The binder covers one face of a small plant proteinase inhibitor from Lithospermum erythrorhizon: a helix, the loop after it, and the strand that follows.

Target sequence: MASSCPGRGKKLWPELLGVDGKDAARMIENQNKMVDAIIVDKDDGLVQNFDCNRVWVKVDKHGIVAEVPRVG

The binder is a nanobody, and it begins as the first template, the running best that each round edits.

Starting binder: QVQLQESGGGLVQPGGSLRLSCTASESLSDVWKYGWYRQISGKERELVARIRFFGNQTDYSDSVKGRFTITRDNTKNTVYLQMNSLKRGDTAVYYCNAIELRTRFSYEIWGQGTQVTVSS

Predicted complex (target, then binder):
């Protein structure tokens, strides 16, 4: 039951770790036009559904990407 | 609480046109983008069109490119989706959303949805 999103472009952004969350969100949406990048606190309790149209941009208290963004 | 209200849905013949509207209950001073999504019965919600805060930068899904146009009227806090050359496959509930960036986190706002039915 892997949460595959076939044919939907780039799904993982390891290069954005440590980048400002706002900048990361812009880059993600520019590189994959089918997703929305949603900036959230890395420690926040998130909905547990999977969404092929969403990329969580999890940031620390300074607004810096703290986890590799990925589709889901 | 900010709310989005969609209107303009309804029944239309294949090849016809509709214009959807999405009005915010108050000005969204830090709106990052507006978008239209649809959910075809039995399928996942999918992006249809979006307009980013860089002004005229718009994106469309491949399935609607050339047929649908998203526009924004900031004086009315309203986003439109002009839908032309409608096909039966466009039948869906259409939702608008806005994403506002407050401090360092996104604040996502969704409408209730409006039904579009394309039927001969």
């Amino acid at each position: 039951m892997a949460s595959s999103c076939p044919g939907r472009g780039k799904k993982l952004w390891p290069e954005l770790l440590g980048v400002d969350g706002k900048d990361a969100a812009r880059m993600i949406e520019n590189q994959n036009k089918m997703v929305d990048a949603i900036i959230v606190d890395k420690d926040d309790g998130l909905v547990q559904n999977f969404d092929c149209n969403r990329v969580w941009v999890k940031v620390d208290k300074h607004g810096i990407v703290a986890e590799v963004p990925r589709v889901g | 609480q900010v709310q989005l209200q969609e209107s303009g849905g309804g029944l239309v013949q294949p090849g016809g046109s509709l214009r959807l509207s999405c009005t915010a209950s108050e000005s969204l001073s830090d709106v990052w983008k507006y978008g239209w999504y649809r959910q075809i019965s039995g399928k996942e919600r999918e992006l249809v069109a979006r307009i980013r805060f860089f002004g005229n930068q718009t994106d469309y899904s491949d399935s609607v490119k050339g047929r649908f146009t998203i526009t924004r009227d900031n004086t009315k806090n309203t986003v439109y989706l002009q839908m032309n050359s409608l096909k039966r496959g466009d039948t869906a509930v259409y939702y608008c959303n806005a994403i506002e960036l407050r401090t360092r986190f996104s604040y996502e706002i969704w409408g209730q949805g409006t039904q579009v039915t394309v039927s001969s």

Numbering simply counts along each chain shown, not by an antibody scheme. On the target, the helix offers K22, A25, R26, E29 and N30, the loop offers K33 and V35, and the strand runs from D36 through I38, I39 and V40 to D41. The face therefore mixes both charges with a greasy strip. Structures and binding outcomes here are all computed, not measured: each verdict reflects how a structure prediction model scored the interface. For the starting binder the model settles on no dependable pose, so its contacts can't be read.

## Round 1: F54Y and S106N

F54Y adds a hydroxyl to a ring in CDR2, and S106N puts a larger polar side chain in CDR3. Neither old residue has a readable contact. With both edits, the binder may well bind the target less avidly, by prediction. The template stays. No dependable pose appears, so contacts can't explain the drop.

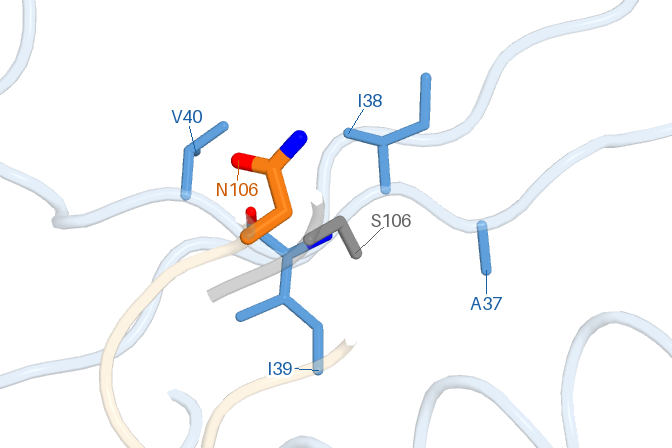
Close-up of S106N, with the old side chain gray, the new one orange and target residues A37, I38, I39 and V40 blue. Throughout, dashed lines are the polar contacts of just the one model drawn; the text goes by what most predictions agree on, which may be fewer bonds.

## Round 2: W32K and S106Y

W32K trades a broad CDR1 aromatic for a flexible positive chain, and S106Y puts a ring in CDR3. The old residues again have no settled partners. Computationally, the binder carrying W32K and S106Y binds comparably to the template, which is kept. The pose remains unsettled, so this says little about either side chain.

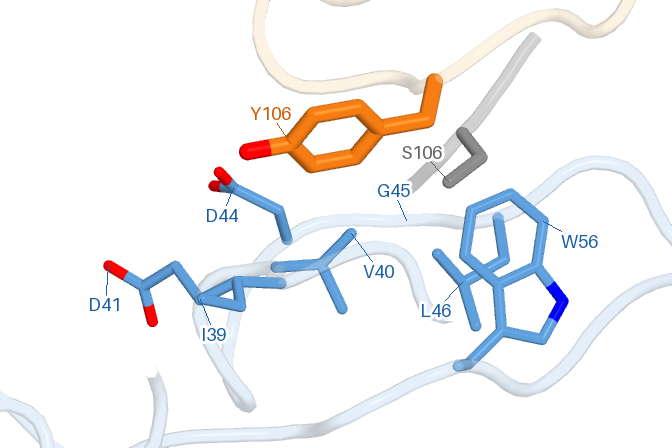
Close-up of S106Y near target residues I39, V40, D41 and W56, with the old binder laid onto the new pose.

## Round 3: R50E and F105Y

R50E reverses a charge in CDR2, and F105Y adds a hydroxyl in CDR3. No contact is readable for R50 or F105. Predicted affinity following these edits turns out lower, and the template stands. With no reliable placement afterward either, the model doesn't show which edit matters.

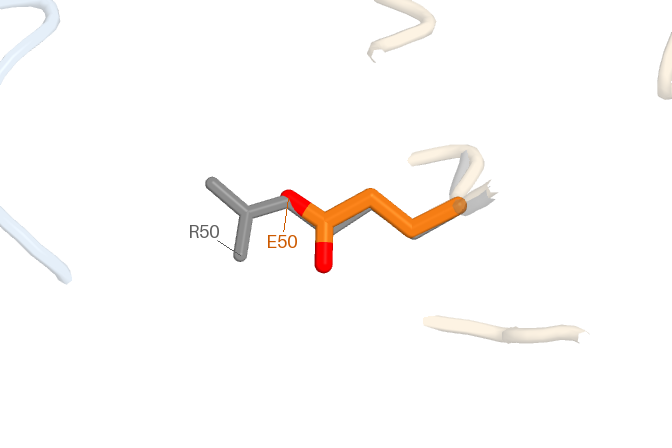
Close-up of R50E, with the old binder laid onto the new pose and no target residue near enough to draw.

## Round 4: R50E

The charge reversal is now tried alone, from the same template, where R50 still has no readable partner. Mutant R50E; target binding is predicted to be diminished. The edit is dropped. F105Y is absent, so R50E is unfavorable by itself. A negative side chain may suit the acidic parts of this face poorly, though no settled contact confirms it.

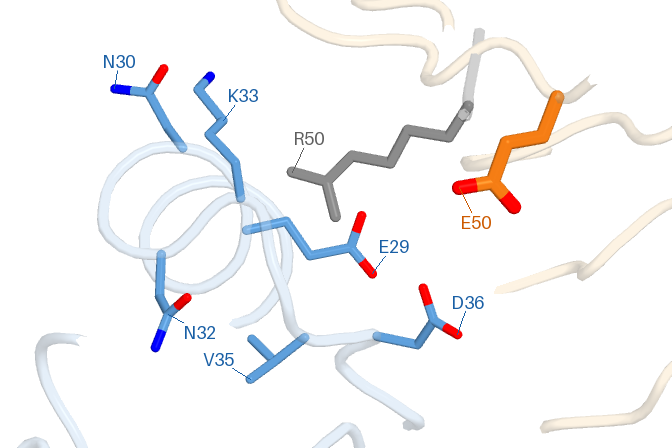
Close-up of R50E beside target residues E29, K33, V35 and D36.

## Round 5: L101R and S106R

Both edits put arginine into CDR3, replacing a greasy residue at 101 and a small polar one at 106. Neither original has a dependable contact. Against the target, the L101R and S106R variant is predicted to perform worse than the template, which carries on unchanged. Extra positive charge may sit badly near the target's own lysines and arginines, but the pose is too uncertain to say.

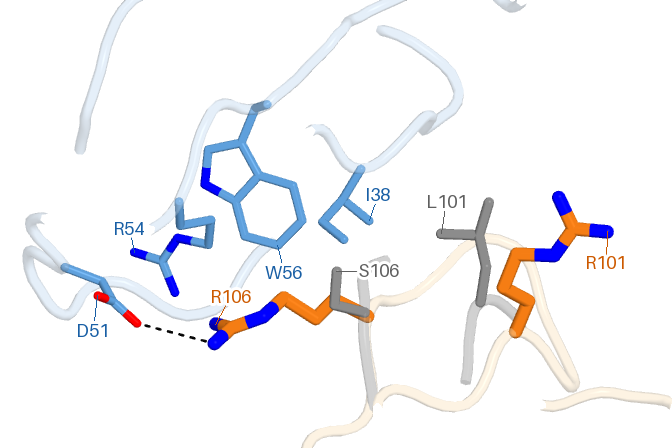
Close-up of S106R and L101R near target residues I38, D51, R54 and W56, with the old binder laid onto the new pose.

## Round 6: R50S

R50S removes the long positive side chain without adding a negative one. R50 still has no contact to read in the template. Once R50S is in the sequence, affinity is expected to be lower, so R50 is retained. Alongside round 4, this hints that losing the positive charge may itself be costly, even though no firm pose shows why.

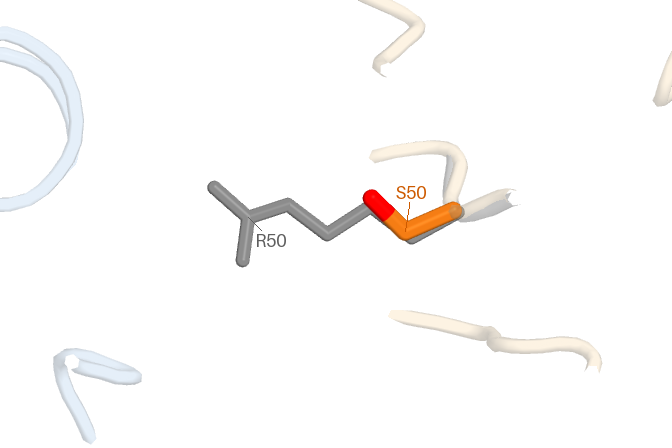
Close-up of R50S, with the old binder laid onto the new pose and no target residue near enough to draw.

## Round 7: R50H, R104K, F105W and S106G

Four edits arrive together: histidine in CDR2, and in CDR3 a lysine for arginine, a larger aromatic, and glycine for serine. None of the old residues has a readable contact. With this set, the binder may well bind the target less avidly, the model suggests. The template is kept. The pose is still undefined, and the four effects can't be separated.

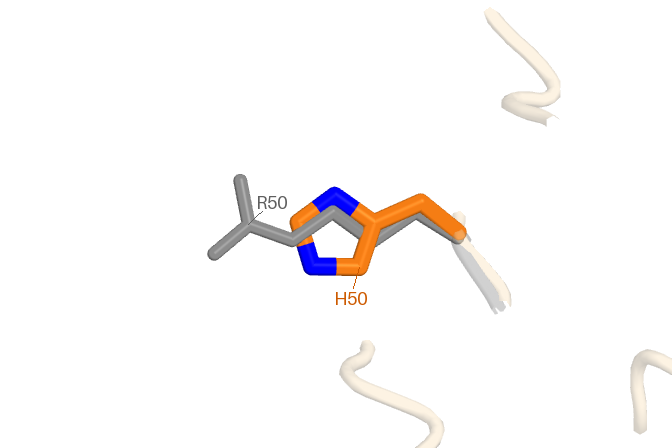
Close-up of R50H, with the old binder laid onto the new pose and no target residue near enough to draw.

## Round 8: R52Y

R52Y swaps a positive CDR2 side chain for an aromatic one with a hydroxyl. R52 has no settled contact beforehand. Computationally, the binder carrying R52Y binds far more favorably than the template and replaces it. A dependable pose now appears, with Y52 lying against the target's R26 and hydrogen bonding to E29. A likely reason is that tyrosine offers both a flat face and a polar group, while arginine would bring like charge toward R26.

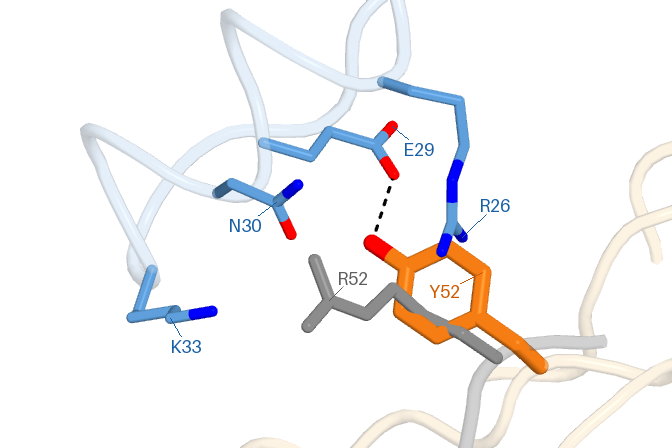
Close-up of R52Y against target residues R26, E29, N30 and K33.

## Round 9: R50I and S106Y

In the new template, R50 forms a salt bridge with the target's D36, rests on E29, and hydrogen bonds to the backbone of E29 and V35. S106 sits against I38 and I39, pairing with I39 backbone to backbone and also through its side chain. R50I removes the charge; S106Y adds a ring. Predicted affinity turns out much lower, and the template holds. The dependable pose is lost, but the pair doesn't show which edit is responsible.

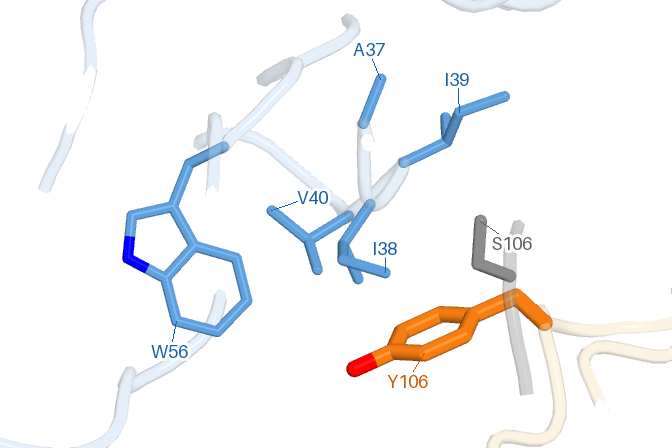
Close-up of S106Y by target residues I38, I39, V40 and W56, with the variant laid onto the earlier design's pose.

## Round 10: S106Y

The ring is tested alone at 106, where serine has the strand contacts just described. Mutant S106Y; target binding is predicted to be greatly diminished. Serine stays. The pose dissolves again, so this edit is enough to undo it. A bulky, rigid ring may not fit where the CDR3 backbone runs so close to the strand.

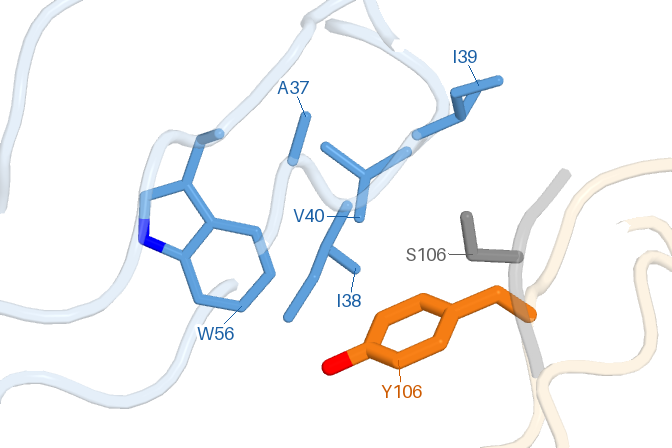
Close-up of S106Y beside target residues A37, I38, I39 and V40.

## Round 11: E108K

E108, near the end of CDR3, rests against the target's I38. E108K reverses its charge. Against the target, the E108K variant is predicted to perform worse than the template, so E108 remains. No settled pose survives. The single contact with I38 doesn't explain why the charge should matter.

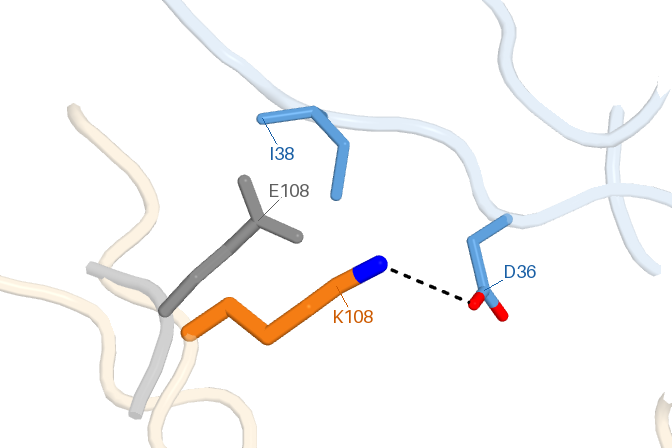
Close-up of E108K near target residues D36 and I38.

## Round 12: L101R and R104T

L101 lies against the target's K22. R104 rests on K61 and G63 and hydrogen bonds to the backbone of K61. The edits make 101 positive and 104 short and neutral. Once both are in the sequence, affinity is expected to be lower; the template is unchanged. R101 still lies against K22, T104 makes only marginal contact with I39, V59 and G63, and F105 gains I39. Like charges at R101 and K22 may contribute, but the pair leaves this open.

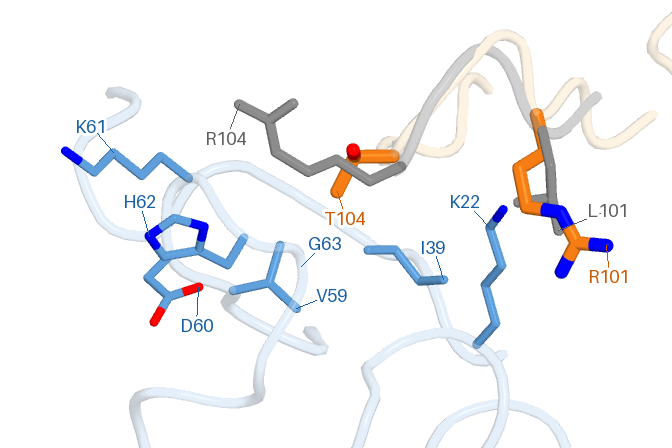
Close-up of R104T and L101R near target residues K22, I39, K61 and G63.

## Round 13: F54D, D59L, T103N and R104G

F54 has no steady contact. D59 rests on the target's K33 and forms a salt bridge with it, T103 hydrogen bonds to K22 through its own backbone, and R104 holds K61 and G63. All four change at once. With them, the binder may well bind the target more avidly, by prediction, and the set becomes the template. D54 gains a salt bridge with K22, and L59 keeps only packing against K33. N103 has no steady contact, and G104 just grazes I39. Hydrogen bonds from R50 to E29's backbone and from Q57 to N30 disappear. The new charge pair at D54 is a plausible help, not an isolated one.

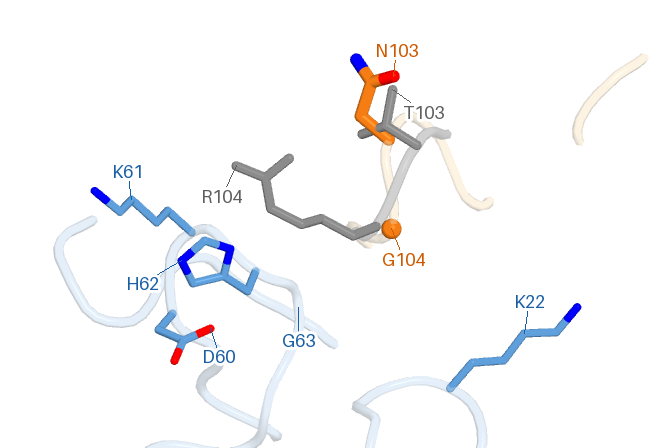
Close-up of R104G and T103N near target residues K22, K61, H62 and G63.

## Round 14: W32F and R50Y

W32 covers the target's K22, A25 and R26. R50 now bridges both E29 and D36 and hydrogen bonds to V35's backbone. W32F shrinks the aromatic; R50Y removes the charge. Computationally, this binder binds far less favorably than the template, which is kept. F32 covers the same three residues, while Y50 retains packing on E29 and a hydrogen bond to D36. Losing a positive charge between two acids is a likely factor, though the edits aren't separated.

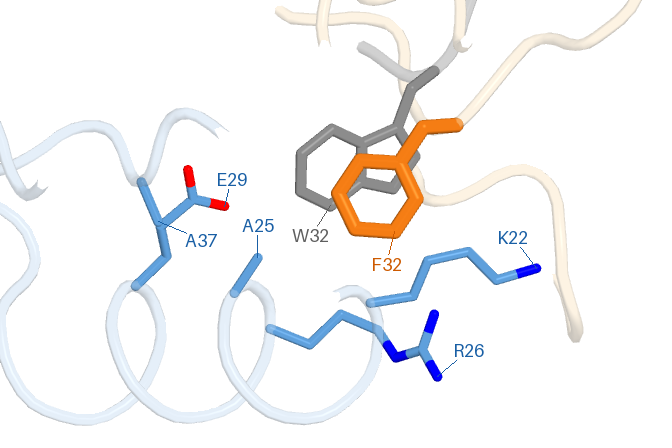
Close-up of W32F over target residues K22, A25, R26 and E29.

## Round 15: R50N

R50N alone replaces the same doubly bridged arginine with a short, neutral side chain. Predicted affinity turns out lower, and arginine stays. N50 only skims E29 and D36. W32 and D54 both lose K22, while L47 gains K33 and L59 gains E29. The likely reason is that asparagine is too short and uncharged to replace the salt bridges.

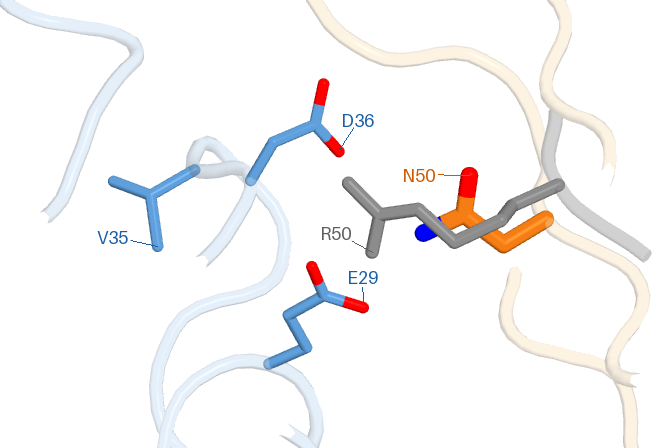
Close-up of R50N near target residues E29, V35 and D36.

## Round 16: L59D and F105Y

L59 rests on the target's K33, and F105 covers V40, D41 and V59. L59D restores an acid in CDR2; F105Y adds a hydroxyl in CDR3. Mutant L59D and F105Y; target binding is predicted to be enhanced, and both edits join the template. D59 regains its salt bridge with K33, while Y105 covers the same residues as before. R50 and Q57 recover hydrogen bonds to E29's backbone and N30. Opposite charge at 59 is the clearest likely gain, but the edits came together.

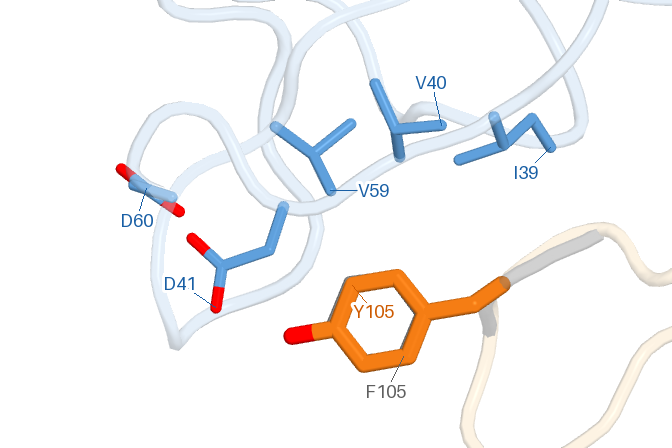
Close-up of F105Y over target residues V40, D41 and V59.

## Round 17: W32E and S106L

W32 lies over the target's A25 and R26, and S106 keeps its pairing with I39. W32E replaces the aromatic with an acid; S106L adds a branched greasy chain. Against the target, this variant is predicted to perform far worse than the template, which stays. Neither new residue has a dependable contact. Losing the broad aromatic surface may hurt, but S106L could equally be at fault.

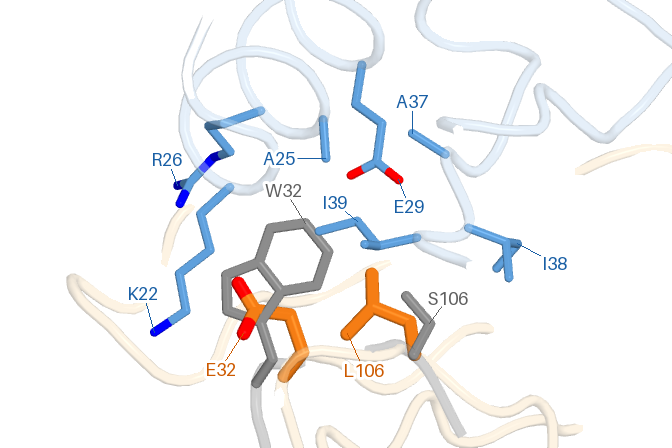
Close-up of S106L and W32E near target residues A25, R26, I38 and I39.

## Round 18: Y52E and D54E

Y52 lies on the target's R26 and hydrogen bonds to E29; D54 forms a salt bridge with R26. Y52E swaps the ring for an acid, and D54E lengthens an existing one. Once both are in the sequence, affinity is expected to be far lower, so neither is kept. E52 pairs with R26, but E54 finds no steady partner and Q57 loses R26 and N30. W32 gains I39. An acid at 52 probably sits poorly near E29.

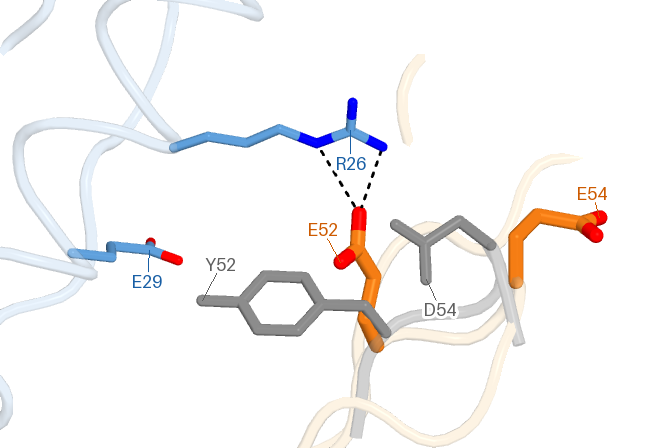
Close-up of Y52E and D54E by target residues R26 and E29.

## Round 19: Y105I and S106M

Y105 covers the target's V40, D41 and V59, while S106 sits on I38 and I39 with its hydrogen bonds to I39. Both edits bring in greasy, ring-free side chains. With them, the binder may well bind the target more avidly, the model predicts, and they enter the template. I105 keeps V40 and D41 but not V59. M106 keeps I38, I39 and the backbone pairing, losing only the side-chain hydrogen bond. W32 loses A25, and D54 loses R26. Flexible, nonpolar methionine probably suits the isoleucines, though I105 may share the credit.

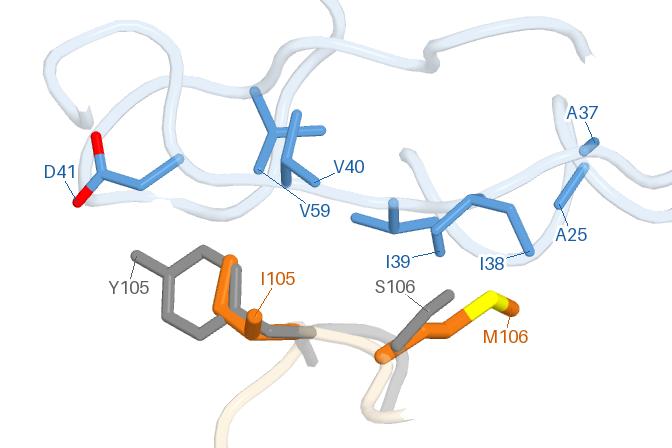
Close-up of Y105I and S106M along target residues I38, I39, V40 and D41.

## The overall best

The template after round 19 is the best design, predicted to bind far better than the starting binder and with a confident modelled interface.

Final binder: QVQLQESGGGLVQPGGSLRLSCTASESLSDVWKYGWYRQISGKERELVARIYFDGNQTDYSDSVKGRFTITRDNTKNTVYLQMNSLKRGDTAVYYCNAIELRNGIMYEIWGQGTQVTVSS

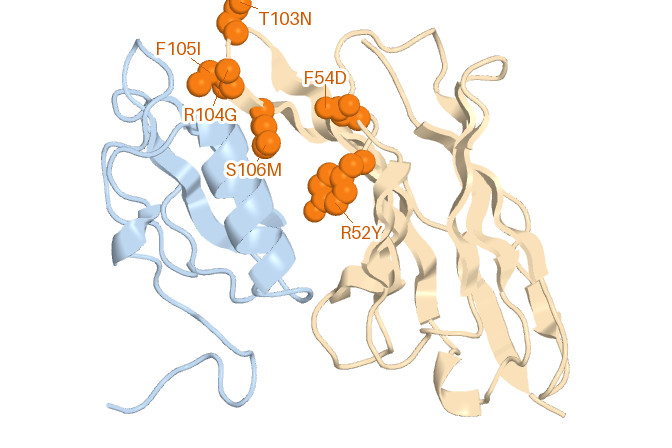
The whole final complex, target pale blue and binder pale orange, with side chains that differ from the start shown as orange spheres.

## What this target wants from a binder

The predictions favor a CDR2 that matches the target's charges. Position 50 wants arginine, set between E29 and D36: E, S and N each lose ground alone, and H, I and Y do so in combinations. Position 52 favors tyrosine, which meets R26 and E29; an acid there fares badly alongside D54E. Aspartate at 59 suits K33, although leucine was once part of an improving set. Aspartate at 54 is less certain, since its salt bridge shifts and is absent from the final pose.

CDR3 should lie along the strand. Position 106 must preserve the backbone pairing with I39: serine and methionine do, while tyrosine alone loses the pose. Position 105 wants a nonpolar surface against V40 and D41, and isoleucine serves in the best design. Leucine at 101 looks safer than arginine beside K22, though arginine was only tried in pairs. Glutamate at 108 is worth keeping, for reasons the contacts don't reveal. Arginine at 104 seems dispensable, as glycine sits in the best design.

In CDR1, W32 offers a broad aromatic surface to K22 and R26; its replacements were never tested alone. K33, Y37, R45 and Q57 of the binder also touch the target but were never varied, so their contacts are a reason for care, not proof of importance. Above all, the predictions advise against removing the positive charge at 50, placing an acid at 52, or forcing a rigid ring into 106.